A binder for the 18 kDa heat shock protein of Planctomycetaceae faces a surface of mixed chemistry. The site runs along a helical stretch where oily side chains lie among charged ones, then continues onto neighboring strands. The problem is to cover the oily parts without leaving a charge cut off from both water and a partner.

The target sequence is: MSASPSGPVTGSLERIRSEIGRLVDDAWTSGERAMDAIGLRRTSMPAIDVIEHADRVHVAVDLPGVTPESIDVSIVGNMLTVQGSYATILTEGGTTHLSERPRGTFKRLVPLPASVNSEDVRAESRNGVLQISVGKIETAKPRKIPVSGAQPMI

The starting design, a minibinder of 94 residues, is: HSPGERAMRAAIDQLARDVAGEVSPAQAVAELESLARDYGVTDEADFAALRAELPADPNRPVTRAELRRILLQFMRIMQRHFRRLFRRMARRAQ

All structures and binding effects described here are computed, not measured. Each variant is made from the best design so far, called the parent, and is compared with it. At the outset, the binder meets the target with helices 1, 2 and 4 and the loop after helix 1.

The first variant pairs Leu15→Asp in helix 1 with Glu31→Ser in helix 2. The predicted consequence is greatly weakened binding. In the parent, binder Leu15 lies against target Arg15, Ile16, Glu19 and Ile20, while binder Glu31 touches target Leu13 and forms a salt bridge with target Arg17. The variant cannot be placed reliably on the target, so its contacts are unknown. A carboxylate in a partly oily niche and the loss of an ion pair are both plausible costs. The starting design remains the parent.

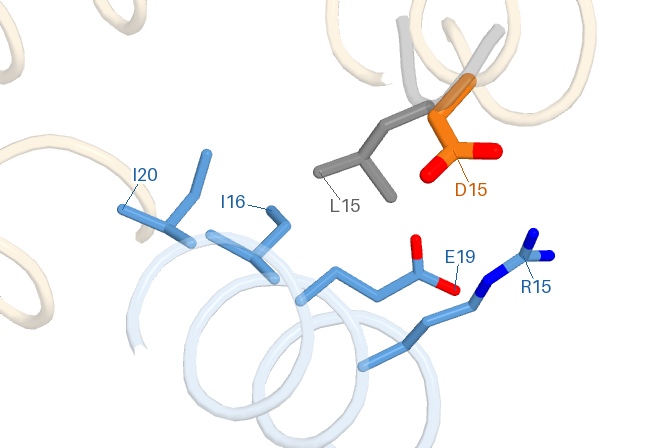
Leu15→Asp, laid onto the parent's pose near target Arg15, Ile16, Glu19 and Ile20, with the old side chain gray, the new one orange and target residues blue. Dashes in these pictures mark polar contacts in a single prediction; the text counts only contacts that most of the models share.

What Gln27→Glu and Met89→Leu do to predicted binding is leave it about as it is. Binder residue 27, in helix 2, rests on target Leu13 as either amide or acid. In helix 4, the leucine trades methionine's contacts with target Trp28 and Met45 for target Lys107 and Leu109. One patch of packing may be worth about as much as the other. Neither change is kept from this variant.

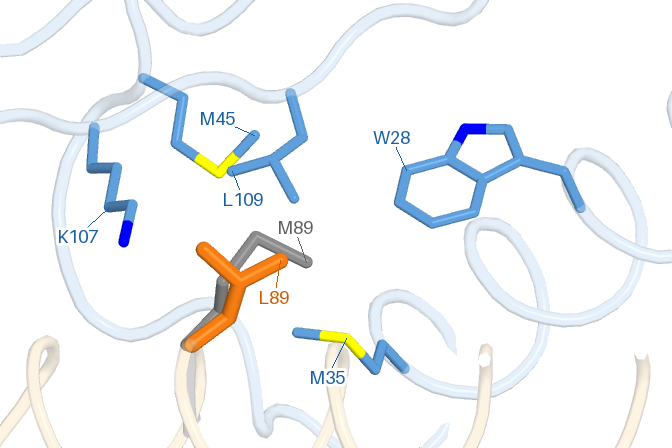
Met89→Leu among target Trp28, Met35, Met45, Lys107 and Leu109.

Taken alone, Phe74→Trp in helix 4 gives a variant predicted to bind less tightly than the parent. The larger ring keeps target Ile20 and also reaches Val24, but helix 2 is disturbed. Binder Leu32 moves from target Ile20 to Ile16, binder Leu35 also leaves Ile20, and binder Ser34 loses its hydrogen bond to target Arg17. The indole probably crowds its neighbors, which would cost more than its new contact returns. Phenylalanine stays.

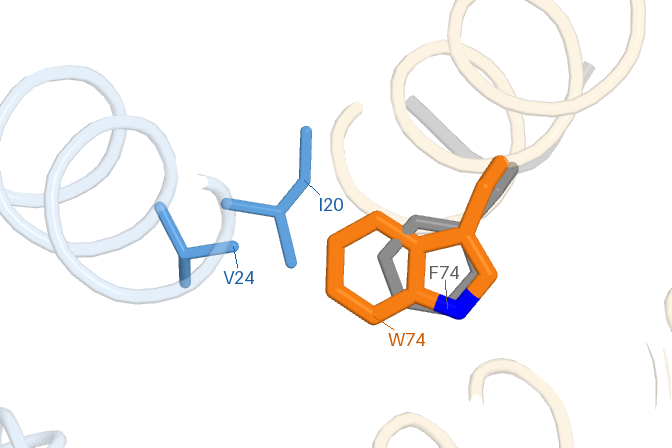
Phe74→Trp beside target Ile20 and Val24.

Combining Gln27→Glu with Arg88→Glu has the computed consequence of strengthened binding. Binder residue 27 still lies on target Leu13. In helix 4, Arg88 has no lasting partner, whereas Glu88 forms a salt bridge with target Lys107. Binder Val23 also gains target Ser12, and binder Met89 gains target Met35 and Arg108. Turning a positive charge negative near a lysine is the likelier explanation, although this variant does not separate the changes. Both pass into the new parent.

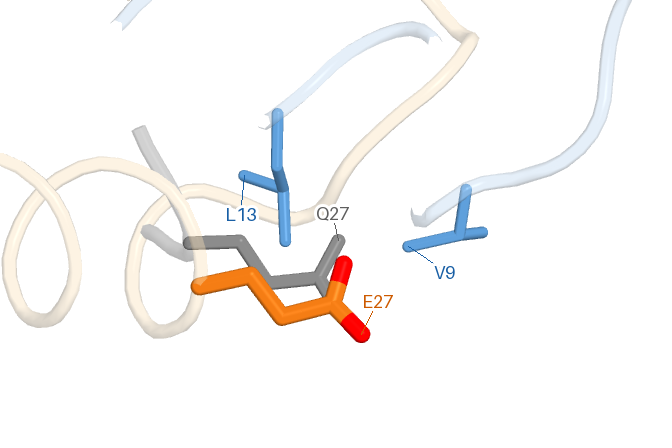
Gln27→Glu near target Val9 and Leu13.

What Val23→Trp and Met89→Tyr do to modelled binding is weaken it severely. In the loop after helix 1, the tryptophan keeps target Leu13 and exchanges Ser12 for Ile16. The flexible binder Met89 fits among target Trp28, Met35, Met45, Arg108 and Leu109, but tyrosine reaches only Met45 and Lys107. Helix 1 also loses packing against target Arg15 and Leu23. Either rigid ring may be too bulky for its place, and both are dropped.

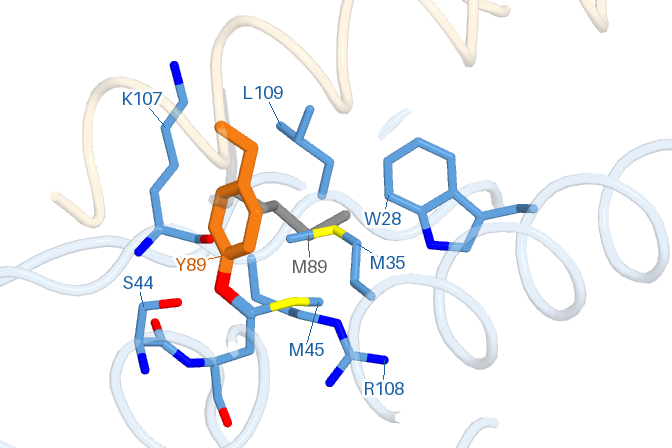
Met89→Tyr with target Trp28, Met35, Met45, Lys107, Arg108 and Leu109.

On its own, Arg92→His, near the end of helix 4, is expected to make the design bind more tightly than the parent. The arginine touches and hydrogen-bonds to Thr43 in a target loop. Histidine instead hydrogen-bonds to target Thr105 and lies along the strand formed by Thr105, Phe106 and Lys107. A compact ring on a strand may be easier to hold still than a long chain on a loop, enough to outweigh a lost contact between binder Ala90 and target Leu40. His92 is carried forward.

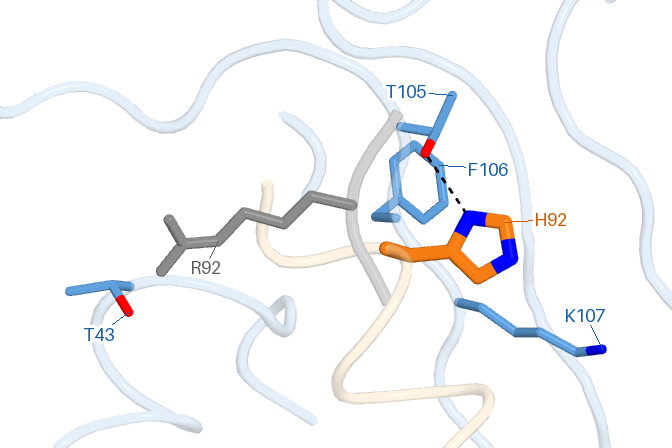
Arg92→His with target Thr43, Thr105, Phe106 and Lys107.

Next come Glu31→Asp and Leu71→Gln, whose predicted consequence is much weaker binding. In the parent, binder Glu31 pairs with target Arg17 and touches Leu13, while Leu71 of helix 4 covers target Ile20. No trustworthy arrangement emerges for the variant. Aspartate shortens the acid's reach and glutamine brings a polar amide to an oily spot, so either could contribute. The parent stands.

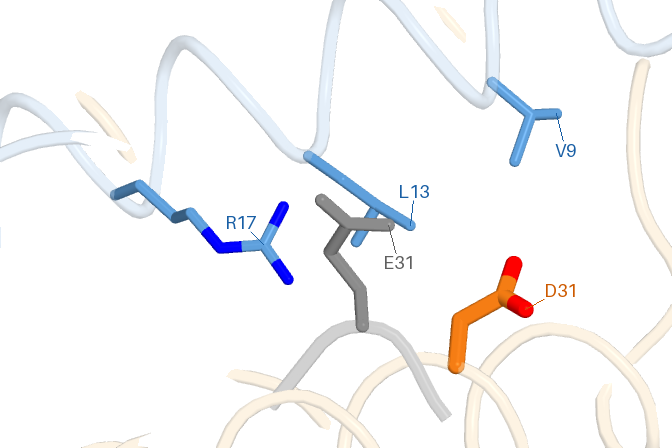
Glu31→Asp near target Val9, Leu13 and Arg17.

What Glu22→Asp does to computed binding is leave it essentially unchanged. This residue, in the loop after helix 1, hydrogen-bonds to target Ser12 at either length, and the aspartate also nestles against that serine. A loop can perhaps adjust to the missing methylene. With no clear gain, the parent keeps Glu22.

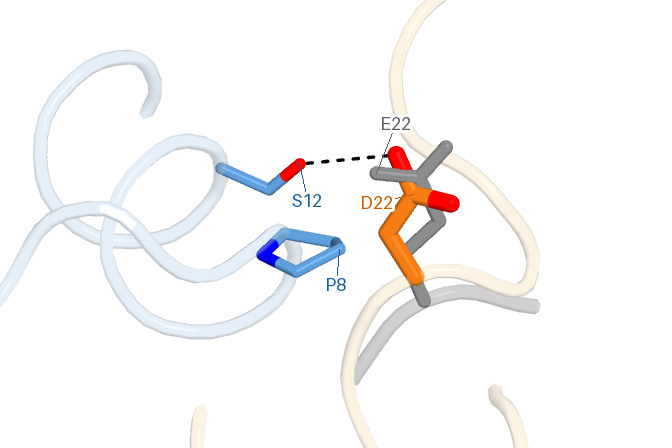
Glu22→Asp beside target Pro8 and Ser12.

The variant with Gly40→Ser and Met78→Ile is predicted to bind more tightly than the parent. In the loop after helix 2, glycine only grazes target Val76 and Met79, whereas serine settles against both. In helix 4, isoleucine covers target Val24 as methionine does, but with fewer rotatable bonds to immobilize. Binder Glu88 loses some packing on target Lys107 while keeping the salt bridge. The gain could come from the filled gap, the stiffer side chain or both, and the two changes join the parent together.

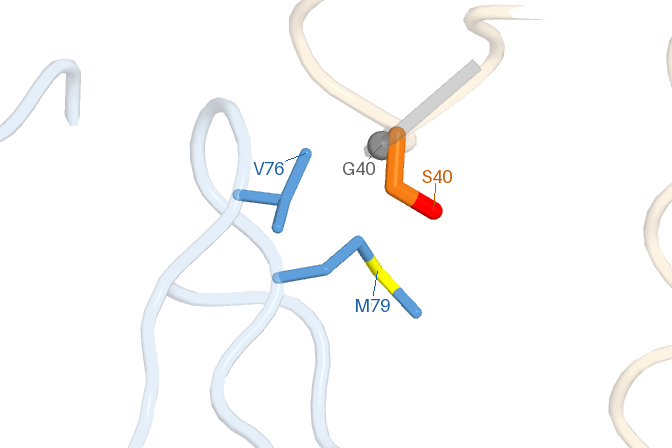
Gly40→Ser next to target Val76 and Met79.

For Glu31→Asp with Tyr39→Met, both in helix 2, the modelled consequence is weakened binding. The aspartate retains target Leu13 and the salt bridge to Arg17, but no longer lies against that arginine's side chain. The methionine retains target Val24, while giving up tyrosine's contact with target Pro111 and its hydrogen bond to Asp25. Each position loses something, so the cost cannot be assigned to one. Neither change is adopted.

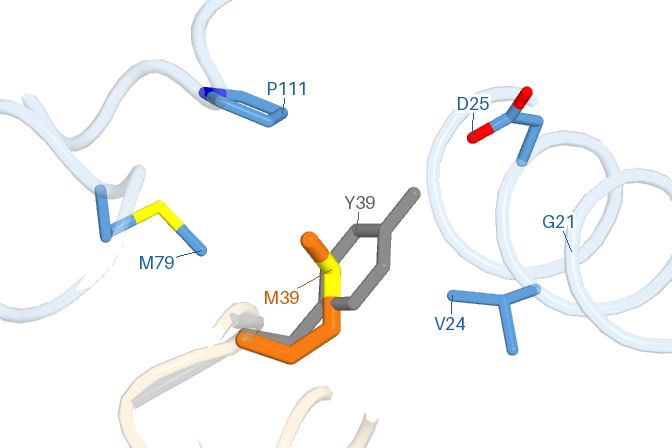
Tyr39→Met among target Gly21, Val24, Asp25, Met79 and Pro111.

What Phe86→Lys and His92→Asp, both in helix 4, do to predicted binding is weaken it sharply. Binder Phe86 spreads over target Trp28, Gly31, Glu32 and Met35. Lysine keeps all but Glu32 and hydrogen-bonds to the Trp28 backbone. Binder Asp92 makes a backbone hydrogen bond with target Thr105 and a salt bridge with Lys107, but lacks histidine's packing along the strand. Contacts around binder residues 23, 39 and 40 also shift. The new polar bonds probably cannot repay the loss of two rings and the cost of drawing charges out of water. The parent is retained.

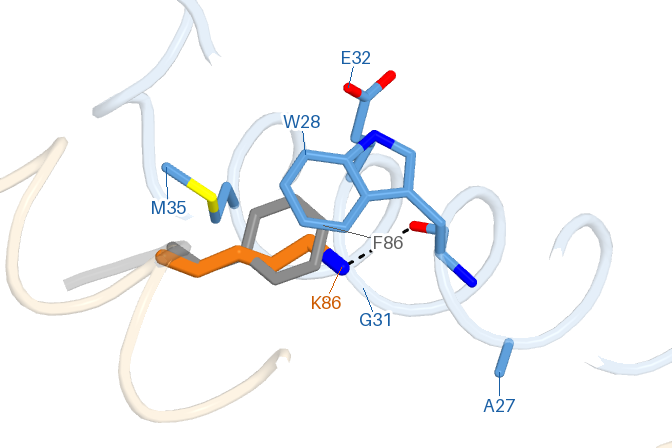
Phe86→Lys with target Ala27, Trp28, Gly31, Glu32 and Met35.

Taken alone, the Tyr39→Asn variant may well bind as tightly as the parent, according to the prediction. Tyrosine's packing on target Val24 and Pro111 and its hydrogen bond to Asp25 give way to a faint brush with target Val24 and Met79. The contacts do not explain this tolerance. It does cast some suspicion on binder Asp31 in the earlier pairing with Met39, although methionine and asparagine need not behave alike. Tyr39 stays.

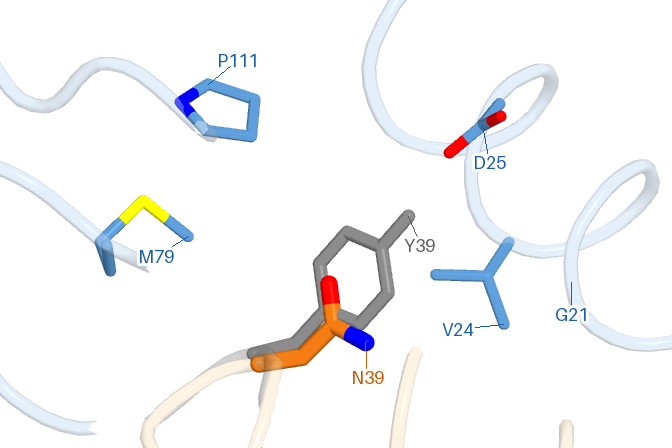
Tyr39→Asn among target Gly21, Val24, Asp25, Met79 and Pro111.

The expected consequence of Ser34→Glu in helix 2 is preserved binding. A hydrogen bond to target Arg17 becomes a salt bridge. That arginine already pairs with binder Glu31 and Asp38, so another acid may add little attraction while crowding like charges together. The serine remains.

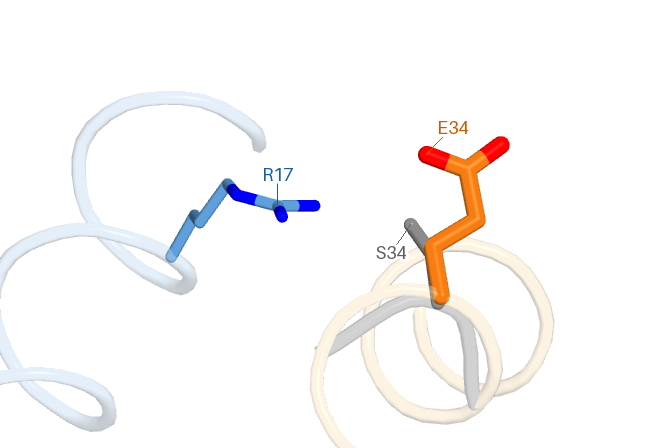
Ser34→Glu beside target Arg17.

What Leu32→Val and Phe82→Val do to computed binding is weaken it. In helix 2, the shorter residue 32 leaves target Ile20 and scarcely reaches Ile16. In helix 4, Phe82 spans target Val24, Ala27 and Trp28, while valine meets only Trp28. Binder Leu35 and Met75 also lose touch with target Arg17 and Val24, respectively. Valine is hydrophobic too, but it seems too small for one or both places. The pair is set aside.

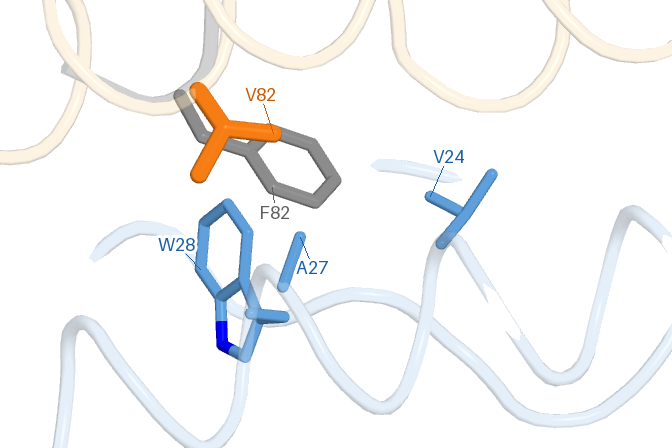
Phe82→Val with target Val24, Ala27 and Trp28.

The variant carrying Leu15→Asp and Glu31→Tyr is predicted to bind far less tightly than the parent. Binder Asp15 loses target Arg15 and Ile20 and sits close to the like charge of target Glu19. Nearby, binder Asp18 loses its salt bridge to target Arg15, and binder Ile12 leaves target Leu23. The tyrosine touches target Thr10, Leu13 and Glu14, hydrogen-bonding to the last, but forfeits the ion pair with Arg17. Both Asp15 variants fare badly, which fits charge repulsion, yet both also remove binder Glu31. Neither change is kept.

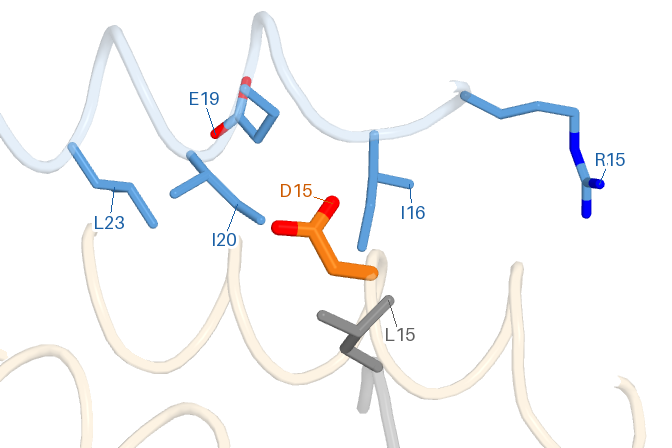
Leu15→Asp among target Arg15, Ile16, Glu19, Ile20 and Leu23.

With Leu35→Tyr and Ser40→Met, the computed consequence is greatly weakened binding. In helix 2, tyrosine keeps leucine's contacts with target Arg17 and Ile20 and adds Gly21 and Val24. The methionine touches target Val76 and Met79, just as serine does. Although binder Val19 gains target Arg15, binder Leu15 leaves target Ile20, binder Phe74 leaves target Val24, and binder Ser34 loses its bond to target Arg17. As with Trp74, added bulk may be prying neighbors away. The parent is unchanged.

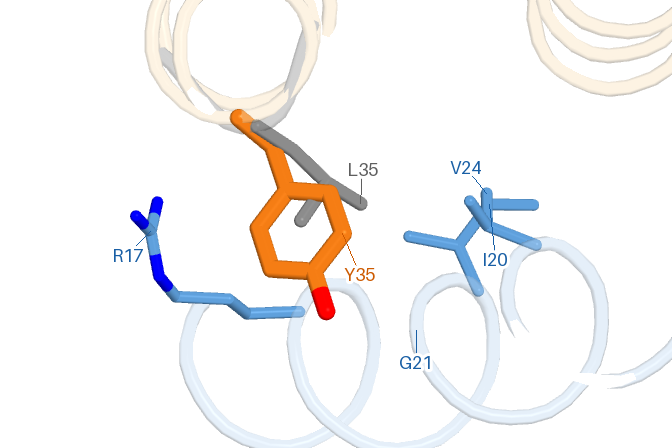
Leu35→Tyr with target Arg17, Ile20, Gly21 and Val24.

What Asp18→Ser in helix 1 does to predicted binding is weaken it drastically. The aspartate lies against target Arg15 and forms a salt bridge with it, while serine finds no stable partner. The binder shifts on the target, so that its Leu15 leaves target Arg15 and its Val19 and Val23 leave target Ser12. Because a single change does all this, the ion pair appears to hold this part of the binder in register. Asp18 is retained.

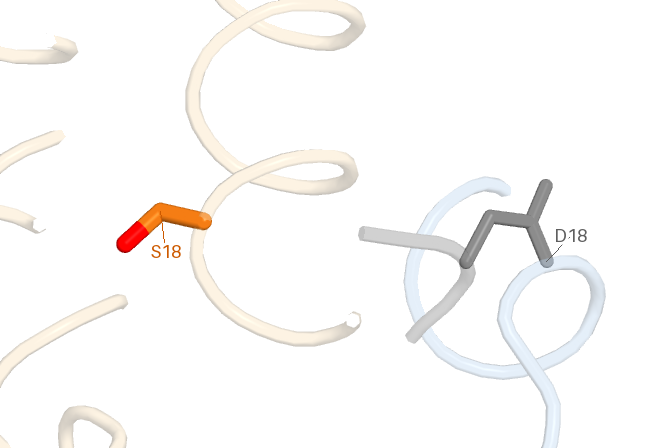
Asp18→Ser, with the parent laid onto the variant's pose and no target residue near enough to be drawn.

By itself, Glu88→Gly in helix 4 is expected to leave the design binding less tightly than the parent. The salt bridge to target Lys107 disappears, and glycine hardly reaches the lysine. This supports a role for the acid in the earlier gain, though glycine may also loosen the helix. Glu88 stays.

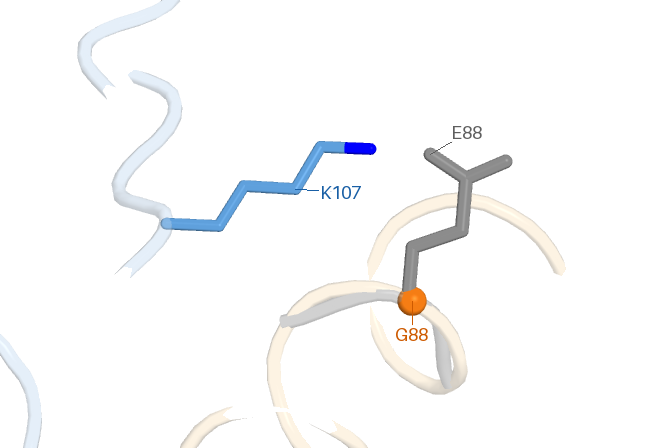
Glu88→Gly beside target Lys107.

The best design overall carries Gln27→Glu, Gly40→Ser, Met78→Ile, Arg88→Glu and Arg92→His. It is predicted to bind far better than the starting design, and its interface is modelled with confidence.

Its sequence is: HSPGERAMRAAIDQLARDVAGEVSPAEAVAELESLARDYSVTDEADFAALRAELPADPNRPVTRAELRRILLQFMRIIQRHFRRLFREMARHAQ

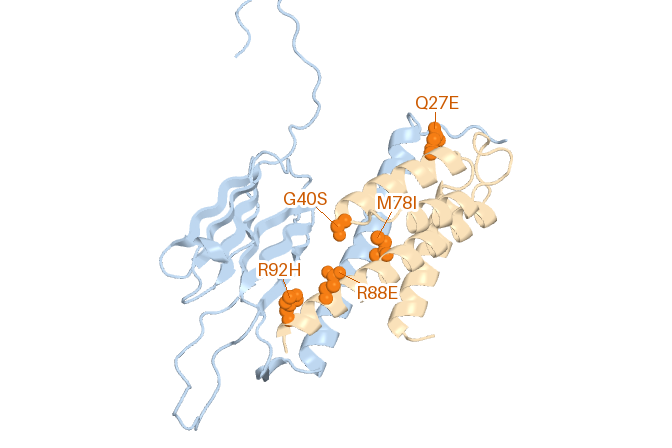
The whole final complex, with the target pale blue, the binder pale orange and the side chains that differ from the start as orange spheres.

Against this target, the predictions favor a hydrophobic center of well-matched size. Binder Leu15, Leu32, Leu35, Leu71 and Phe74 surround target Ile20. Binder Ile78 and Phe82 cover target Val24, and binder Phe82, Leu85, Phe86 and Met89 gather around target Trp28. A larger ring at binder position 74 is disfavored on its own. Variants with larger rings at 23 and 89 or at 35, smaller side chains at 32 and 82, or polar ones at 15, 71 or 86 also lose ground, though that evidence comes from paired changes.

Around this center, the predictions favor acids facing the target's bases: binder Asp18 for target Arg15, binder Glu88 for target Lys107, and probably the full reach of binder Glu31 for target Arg17. They also favor histidine at binder position 92 along the target strand, and serine at 40 together with isoleucine at 78. Binder positions 22, 34 and 39 each tolerate a polar alternative without gain. The things to avoid are stripping an established salt bridge, placing charge on the oily center, and adding bulk that wins a contact at its neighbors' expense.